# Swap by swap: a minibinder for a bacterial Bro-N domain-containing protein

The surface in question belongs to a bacterial Bro-N domain-containing protein, possibly just one domain of it. It takes in helices carrying aliphatic side chains, neighbouring strands with several aromatic rings, and a proline-containing loop near the C terminus, with charged and polar residues scattered among them.

Target sequence: MSNIKLFESKQVRSAWNETEQKWYFSVQDVVEILTDSSDVKQYIKKMLSRDELLKSNWGTICTLVEMSAADDKRRKIQAADTKGLLRIIQSIPSPKAEPKSILELCVI

Starting binder, an 80-residue minibinder: MSEESDDEVIDIEELIRRARELGGSTAGDFLSLLREALLNDAKPSKEEFKELANAFGDNPRLKKHFRLAAALFEATYERS

Predicted complex (target, then binder):
């Protein structure tokens, strides 16, 4: 079971986990929205190289969830619940205006 | 009272009140407060979350992060 949320003309794939009774959202879609990156996997690698705490918790925050891709294929996609996604987006800098917004948990 | 300036806020109404007093905190401050609320099982209503959103919504650095967080948070309530 999946839903799509529209954010700034982009979609975030979601899936309901019946066992845990919670929504999971595609990490790739969220990162793409915030960064406008055409290579989200590489962006995530760079992000994790700079955020050691997130890197060490990555396996706990993310899980593989079967979701329908945009072309209707079923794939295991890296996803996270809302709590995990909020942690991830904390690590992503503001778009274009200020590259220093990713000063980890140290904000001015 | 200084302990509640940068860490967990259990009461969502208090969080909204603080956001209005601050008038525009950084994206990091907003996201940290929201994450701490979720970690402490604070479950704001949809309306409470939107009020918090409005309190932070004019900060340019918060626009994308905030709107995305709001959309993700709203989705947690869409289980029919």
């Amino acid at each position: 079971m999946s839903n799509i949320k529209l954010f700034e003309s982009k979609q975030v794939r979601s899936a309901w986990n019946e066992t845990e009774q919670k929504w999971y959202f595609s990490v790739q879609d969220v990162v793409e929205i915030l960064t406008d990156s055409s290579d989200v996997k590489q962006y995530i690698k760079k992000m994790l190289s700079r955020d050691e705490l997130l890197k060490s918790n990555w396996g706990t925050i993310c899980t593989l969830v079967e979701m329908s891709a945009a072309d209707d294929k079923r794939r295991k996609i890296q996803a996270a619940d809302t709590k995990g996604l909020l942690r991830i987006i904390q690590s992503i800098p503001s778009p274009k205006a200020e590259p220093k917004s990713i000063l980890e948990l140290c904000v001015i | 009272m200084s302990e509640e300036s940068d860490d967990e806020v259990i009461d969502i109404e208090e969080l909204i009140r603080r956001a209005r007093e601050l008038g525009g905190s950084t994206a990091g401050d907003f996201l940290s407060l929201l994450r701490e609320a979720l970690l402490n099982d604070a479950k704001p209503s949809k309306e409470e979350f939107k009020e918090l959103a409005n309190a932070f919504g004019d900060n340019p650095r918060l626009k994308k992060h905030f709107r995305l967080a709001a959309a993700l948070f709203e989705a947690t309530y869409e289980r029919s």

Every structure and outcome here comes from computed models of the complex, and nothing is measured. Each variant is built on the incumbent, the best design so far, and compared with it. The starting binder has no reliably modelled position on the target.

## H to I at position 65

Replacing H65 in binder helix 4 with isoleucine is expected to hurt. The swap trades a polar ring for a branched hydrocarbon, but neither version docks convincingly, so there are no trustworthy contacts to explain the difference. The starting design stays.

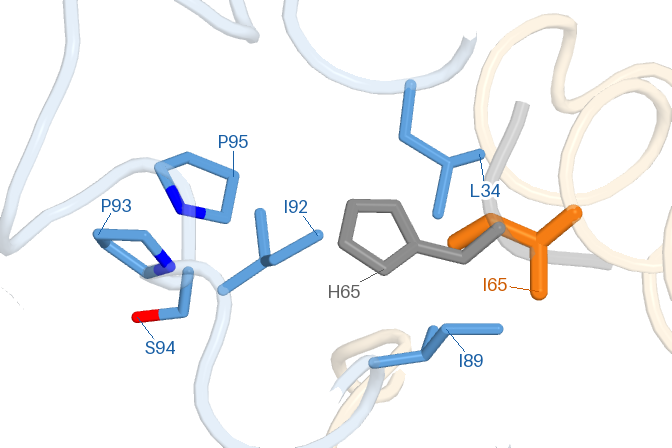
H to I at position 65 near target L34, I89 and I92 to P95, with the old side chain gray, the new one orange and target residues blue. The close-ups each come from a single predicted structure, whose polar contacts are dashed; the description keeps to bonds found in a majority of the models.

## R to T at position 35

With threonine for R35 in binder helix 2, the variant underperforms in silico. A long, positive side chain becomes short and neutral, yet the binder's placement remains uncertain and the cause cannot be read from it. R35 is kept.

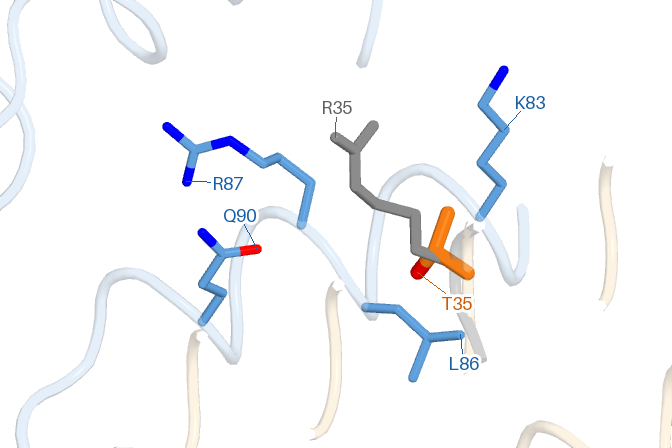
R to T at position 35, with target K83, L86, R87 and Q90.

## L to V at positions 31 and 38, A to M at 69, A to K at 75

Together, these four swaps are predicted to strengthen binding, and the variant becomes the incumbent. A credible complex now appears. From helix 2, V31 rests against target L86, I89 and Q90, and V38 against target K83 and L86. From helix 4, M69 reaches target L86 and I89. Further along, K75 lies against target I4, W23 and F25 and forms hydrogen bonds involving the target's S2 backbone and W23.

The chemistry is plausible: valine and methionine cover exposed hydrocarbon, while lysine can lay its methylene chain across aromatic rings and leave its charge free. Since the swaps arrive together, none can take individual credit.

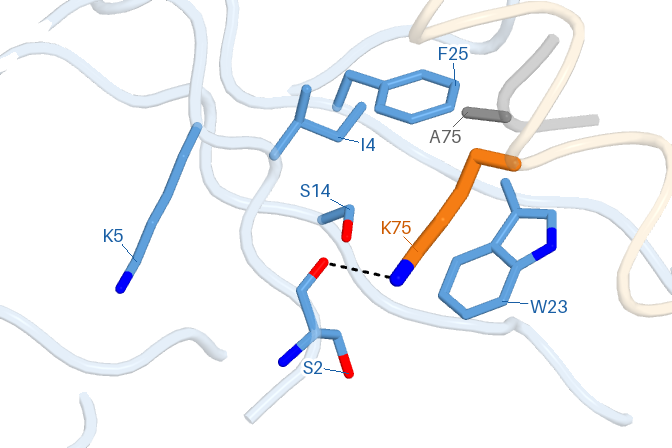
A to K at position 75, with target S2, I4, K5, S14, W23 and F25.

## H to I at position 65, in the four-swap background

This time, isoleucine at 65 gives a better predicted binder and is carried forward. H65 touches only target L34, whereas I65 spans target L34 and I89.

The binder also shifts. Its R61 gains a hydrogen bond to the target's P93 backbone and contact with S94, and its F73 meets target L86. In exchange, binder V31, R67 and A71 lose their links to target L86, L6 and I4, respectively. Isoleucine probably suits this greasy spot, but only once the rest of the binder holds it there, which would explain why the same swap hurts in the starting design.

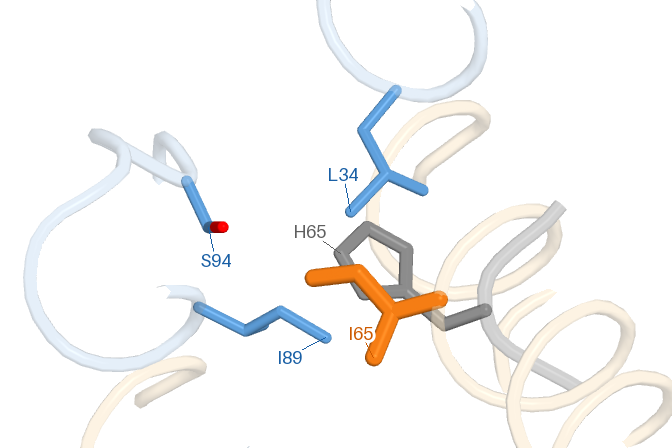
H to I at position 65, with target L34, I89 and S94.

## F to M at position 73

Methionine in place of F73, in helix 4, is expected to make a weaker binder. The phenyl ring covers target T82 and L86, while methionine only grazes T82. Binder L72 and R79 pick up target V12 and W23, respectively, but R61 leaves target S94. A broad, rigid ring seems to fill this space better than a flexible chain, and F73 stays.

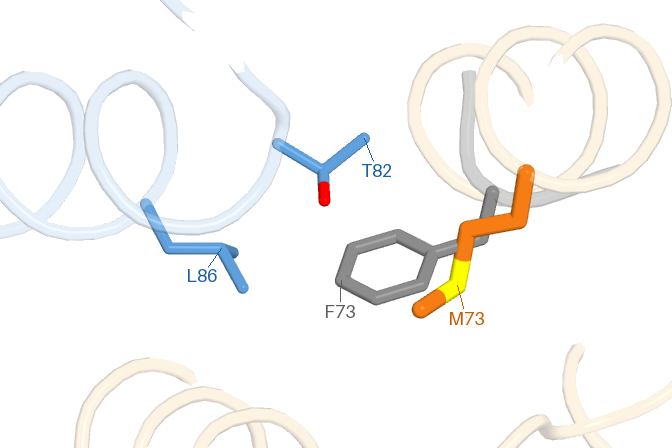
F to M at position 73, with target T82 and L86.

## R to L at position 61

Changing R61 to leucine, at the start of helix 4, leaves predicted binding about the same. Arginine hydrogen-bonds to the backbone of target L34 and P93 and leans on I92 and S94. Leucine cannot make those bonds, but it nestles against target L34, S94 and P95. Nonpolar contact may be compensating for the lost polar ones. Without a gain, the incumbent stands.

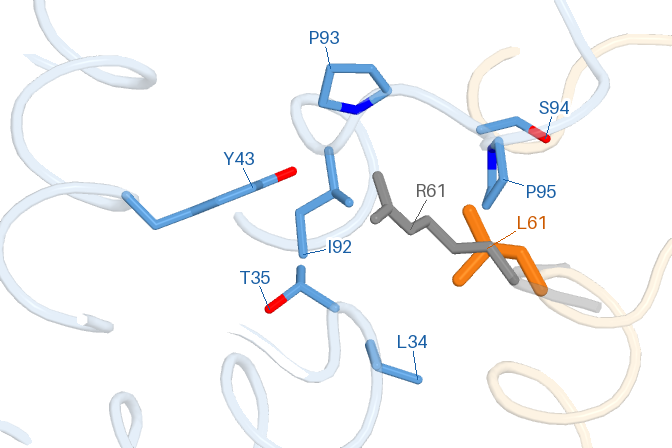
R to L at position 61, with target L34, T35, Y43 and I92 to P95.

## R to D at position 35, R to W at 61, F to Y at 73, R to Y at 79

This combination is expected to hurt badly and is dropped. R35 lies along target L86 and R87, whereas the short D35 merely brushes K83. W61 spreads over target L34 and I92 to P95 but lacks arginine's backbone hydrogen bonds. Y73 keeps target T82 and loses L86, while Y79, in a loop, finds new contact with target W16 and W23.

Meanwhile, binder I65 parts from target L34 and binder L68 from target V30. Added aromatic contact at the edges may be coming at the centre's expense, though no single swap can be blamed.

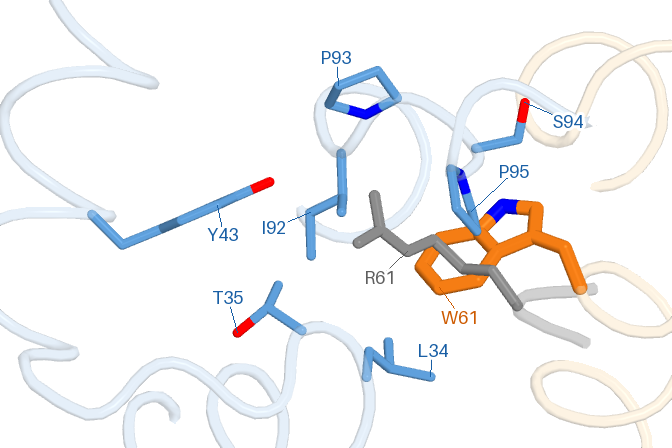
R to W at position 61, with target L34, T35, Y43 and I92 to P95.

## A to K at position 27

Lysine for A27, in the loop before helix 2, outperforms the incumbent in silico and is adopted. Alanine skims target S94, and lysine has no lasting target contact at all. The gains lie elsewhere, as binder L68 meets target F7 and binder R79 meets target W23. Any benefit is presumably indirect, perhaps through the loop's shape or charge.

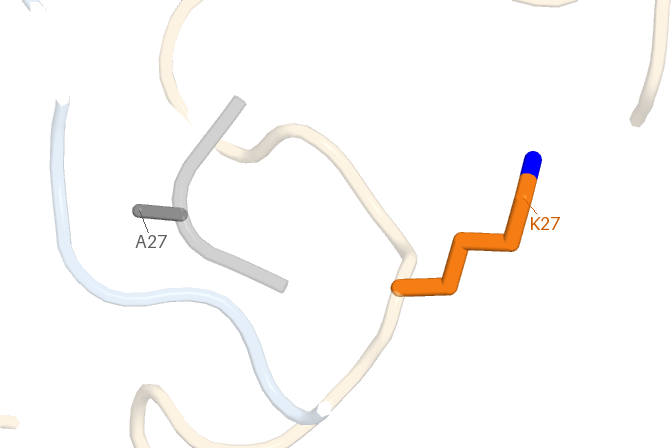
A to K at position 27, with the old binder overlaid on the new pose and no target residue near enough to draw.

## L to T at position 68

Putting threonine at L68, midway along helix 4, is predicted to weaken binding. Leucine reaches target F7, V30 and L34, tying a strand to a helix, while threonine retains only L34. The shorter, more polar side chain likely leaves this hydrophobic hollow underfilled. L68 remains.

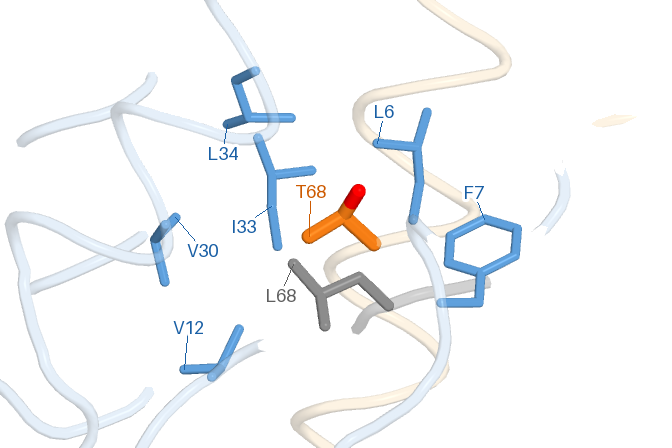
L to T at position 68, with target L6, F7, V12, V30, I33 and L34.

## K to R at position 27

Going from lysine to arginine at 27 is expected to help, and R27 joins the incumbent. Both are positively charged and neither holds a steady contact with the target, so the interface does not explain the gain.

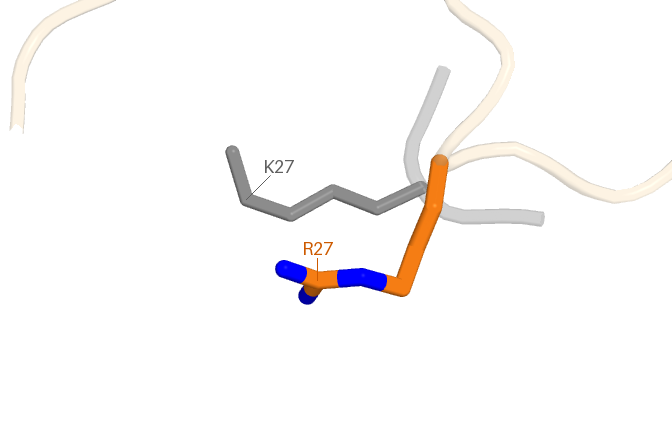
K to R at position 27, with no target residue near enough to draw.

## V to L at position 38, L to M at 62, L to F at 72, K to R at 75

These four swaps yield a far poorer predicted binder, and the incumbent is retained. Beforehand, V38 sits on target K83 and L86, L62 grazes S94, L72 lies on V12 and F25, and K75 covers S14, W23 and F25. Afterwards, the model cannot place the binder with any certainty.

Each swap looks conservative, but most add bulk where the surfaces already meet. Crowding is a reasonable guess, although the responsible position is unknown.

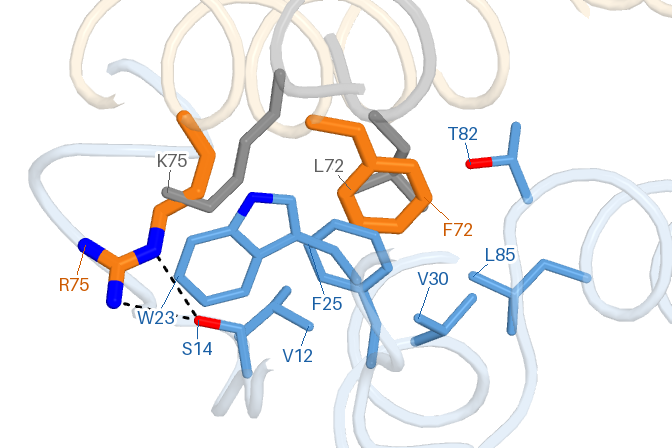
K to R at position 75 and L to F at 72, with target V12, S14, W23, F25, V30, T82 and L85.

## M to T at position 69

Threonine in place of M69 underperforms by a wide margin in silico. Methionine stretches across target T82, L86 and I89, while threonine hardly reaches the last two. The binder shifts, and its R61, K64 and T76 lose contact with target I92, L34 and W23, respectively. Binder V31 and A71 gain target L86 and I4, but binder R35 ends up near the like-charged target R87.

M69 is kept. Its long nonpolar chain appears to seat helix 4, given how far the disruption spreads from this single swap.

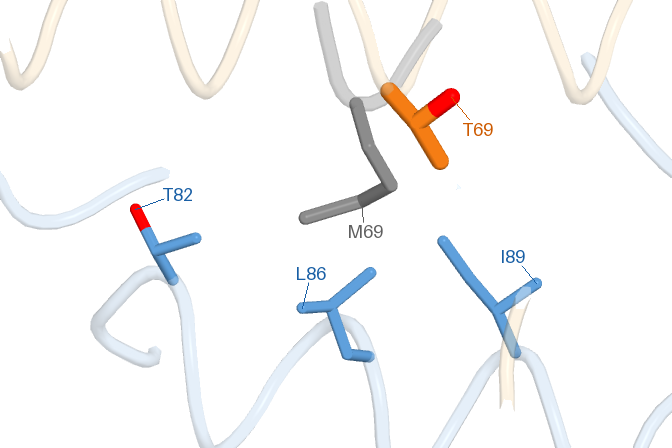
M to T at position 69, with target T82, L86 and I89.

## G to P at position 24, R to T at 35, K to Q at 43, R to K at 67

This variant is expected to be a much weaker binder and is set aside. In the loops, P24 loses glycine's faint touch on target K96, and position 43 stays off the target. T35 keeps target L86 but exchanges R87 for Q90, and K67 only skims the target F7 that R67 lies against.

The binder moves, bringing L68 to target I33 and taking R61 off target I92. Shorter side chains or proline's backbone restriction could contribute, but their effects cannot be separated.

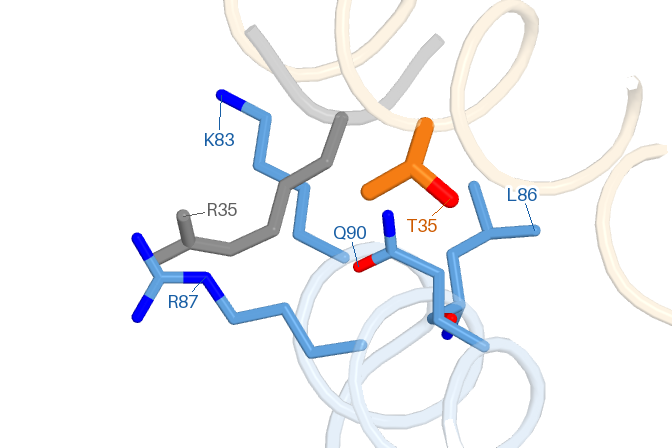
R to T at position 35, with target K83, L86, R87 and Q90.

## L to T at position 68, in the R27 background

Threonine at 68 is again expected to hurt, so leucine stays. T68 touches target L6 and L34 but gives up F7 and V30. Binder R61 also loses its hydrogen bond to the target's L34 backbone and its contact with I92. Losing F7 and V30 in both backgrounds supports the idea that this site needs leucine's reach.

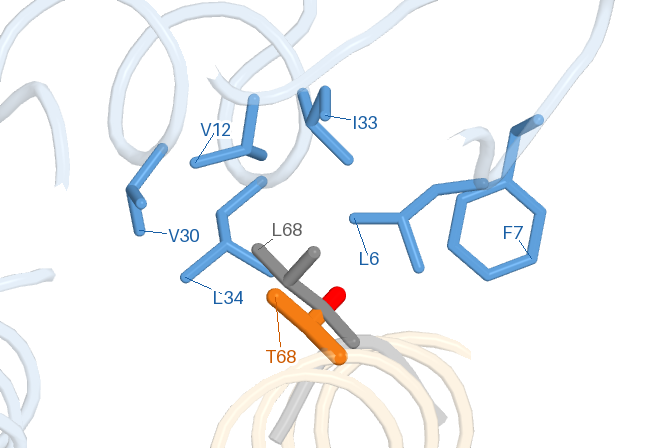
L to T at position 68, with target L6, F7, V12, V30, I33 and L34.

## L to I at position 62

Swapping L62 for its isomer isoleucine, in helix 4, is predicted to weaken binding sharply. Leucine only brushes target S94, and isoleucine makes no steady contact. The larger change is next door: binder R61 gains target P95 but loses I92, S94 and the hydrogen bond to P93's backbone. Branching close to the backbone may disturb the start of the helix and misplace R61. L62 is retained.

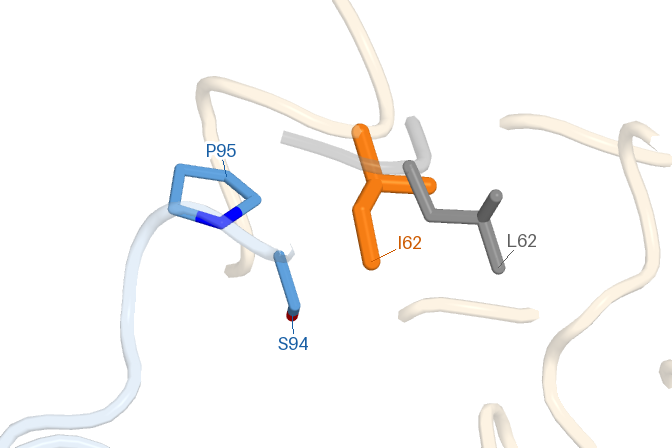
L to I at position 62, with target S94 and P95.

## R to L at position 61, in the R27 background

Here leucine at 61 makes a poorer predicted binder, and arginine is kept. L61 again gives up the backbone hydrogen bonds and target I92, but now touches only L34 and S94, without the P95 contact that may have compensated earlier. Binder L68 gains target L6, while binder R35 approaches target R87, a potentially repulsive pairing. A swap that is neutral in one background can carry a cost in another.

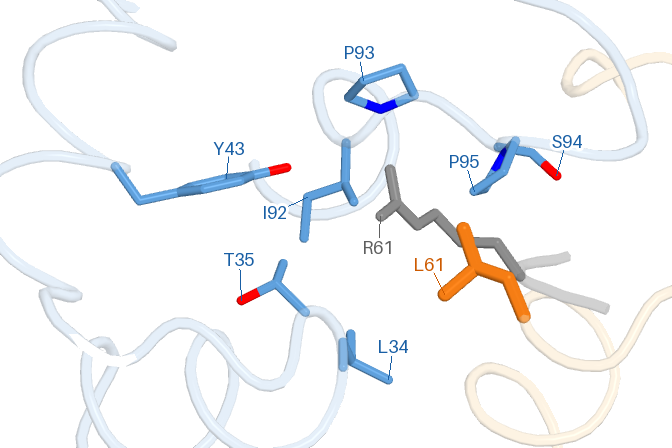
R to L at position 61, with target L34, T35, Y43 and I92 to P95.

## E to Q at position 4

Glutamine for E4, in the binder's N-terminal loop, underperforms in silico and is not adopted. The swap removes a negative charge, but neither residue stays in contact with the target. Binder R61 does lose target I92, though the contacts offer no clear link to so distant a change.

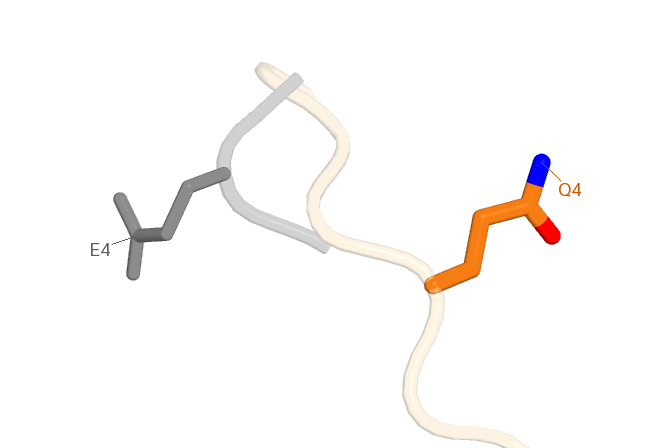
E to Q at position 4, with the old binder overlaid on the new pose and no target residue near enough to draw.

## What this target wants from a binder

The best design overall carries R27, V31, V38, I65, M69 and K75. It is expected to be a far stronger binder than the start, and its interface is modelled with confidence.

Final binder: MSEESDDEVIDIEELIRRARELGGSTRGDFVSLLREAVLNDAKPSKEEFKELANAFGDNPRLKKIFRLMAALFEKTYERS

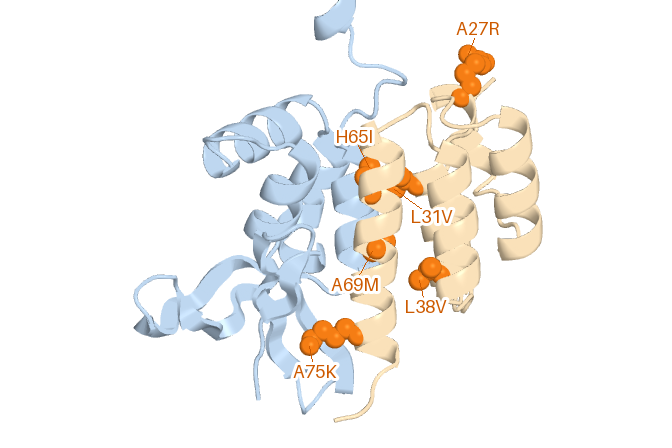
The whole final complex, with the target pale blue, the binder pale orange and side chains that differ from the start as orange spheres.

The predictions favor a well-fitted hydrophobic face on helix 4. That means branched I65 on target L34 and I89, leucine at 68 on target F7, V30 and L34, a long nonpolar M69 on target T82, L86 and I89, and aromatic F73 on target T82 and L86. Single swaps support each of these. Binder L72, K75 and T76 extend the face over the target's strands, while V31, R35 and V38 in helix 2 cover target K83 to Q90, though their individual contributions are less certain.

At the rim, the models favor R61, with its hydrogen bonds to the target's backbone, and L62 beside it. Binder D58 and K64 form salt bridges with target K96 and D36, respectively, and binder S32 hydrogen-bonds to target Q90, although these are not tested by swaps. Arginine is preferred at 27 for reasons the contacts leave open.

The predictions argue against short polar residues at 68 and 69, methionine at 73, isoleucine at 62, and enlarging several snug side chains at once.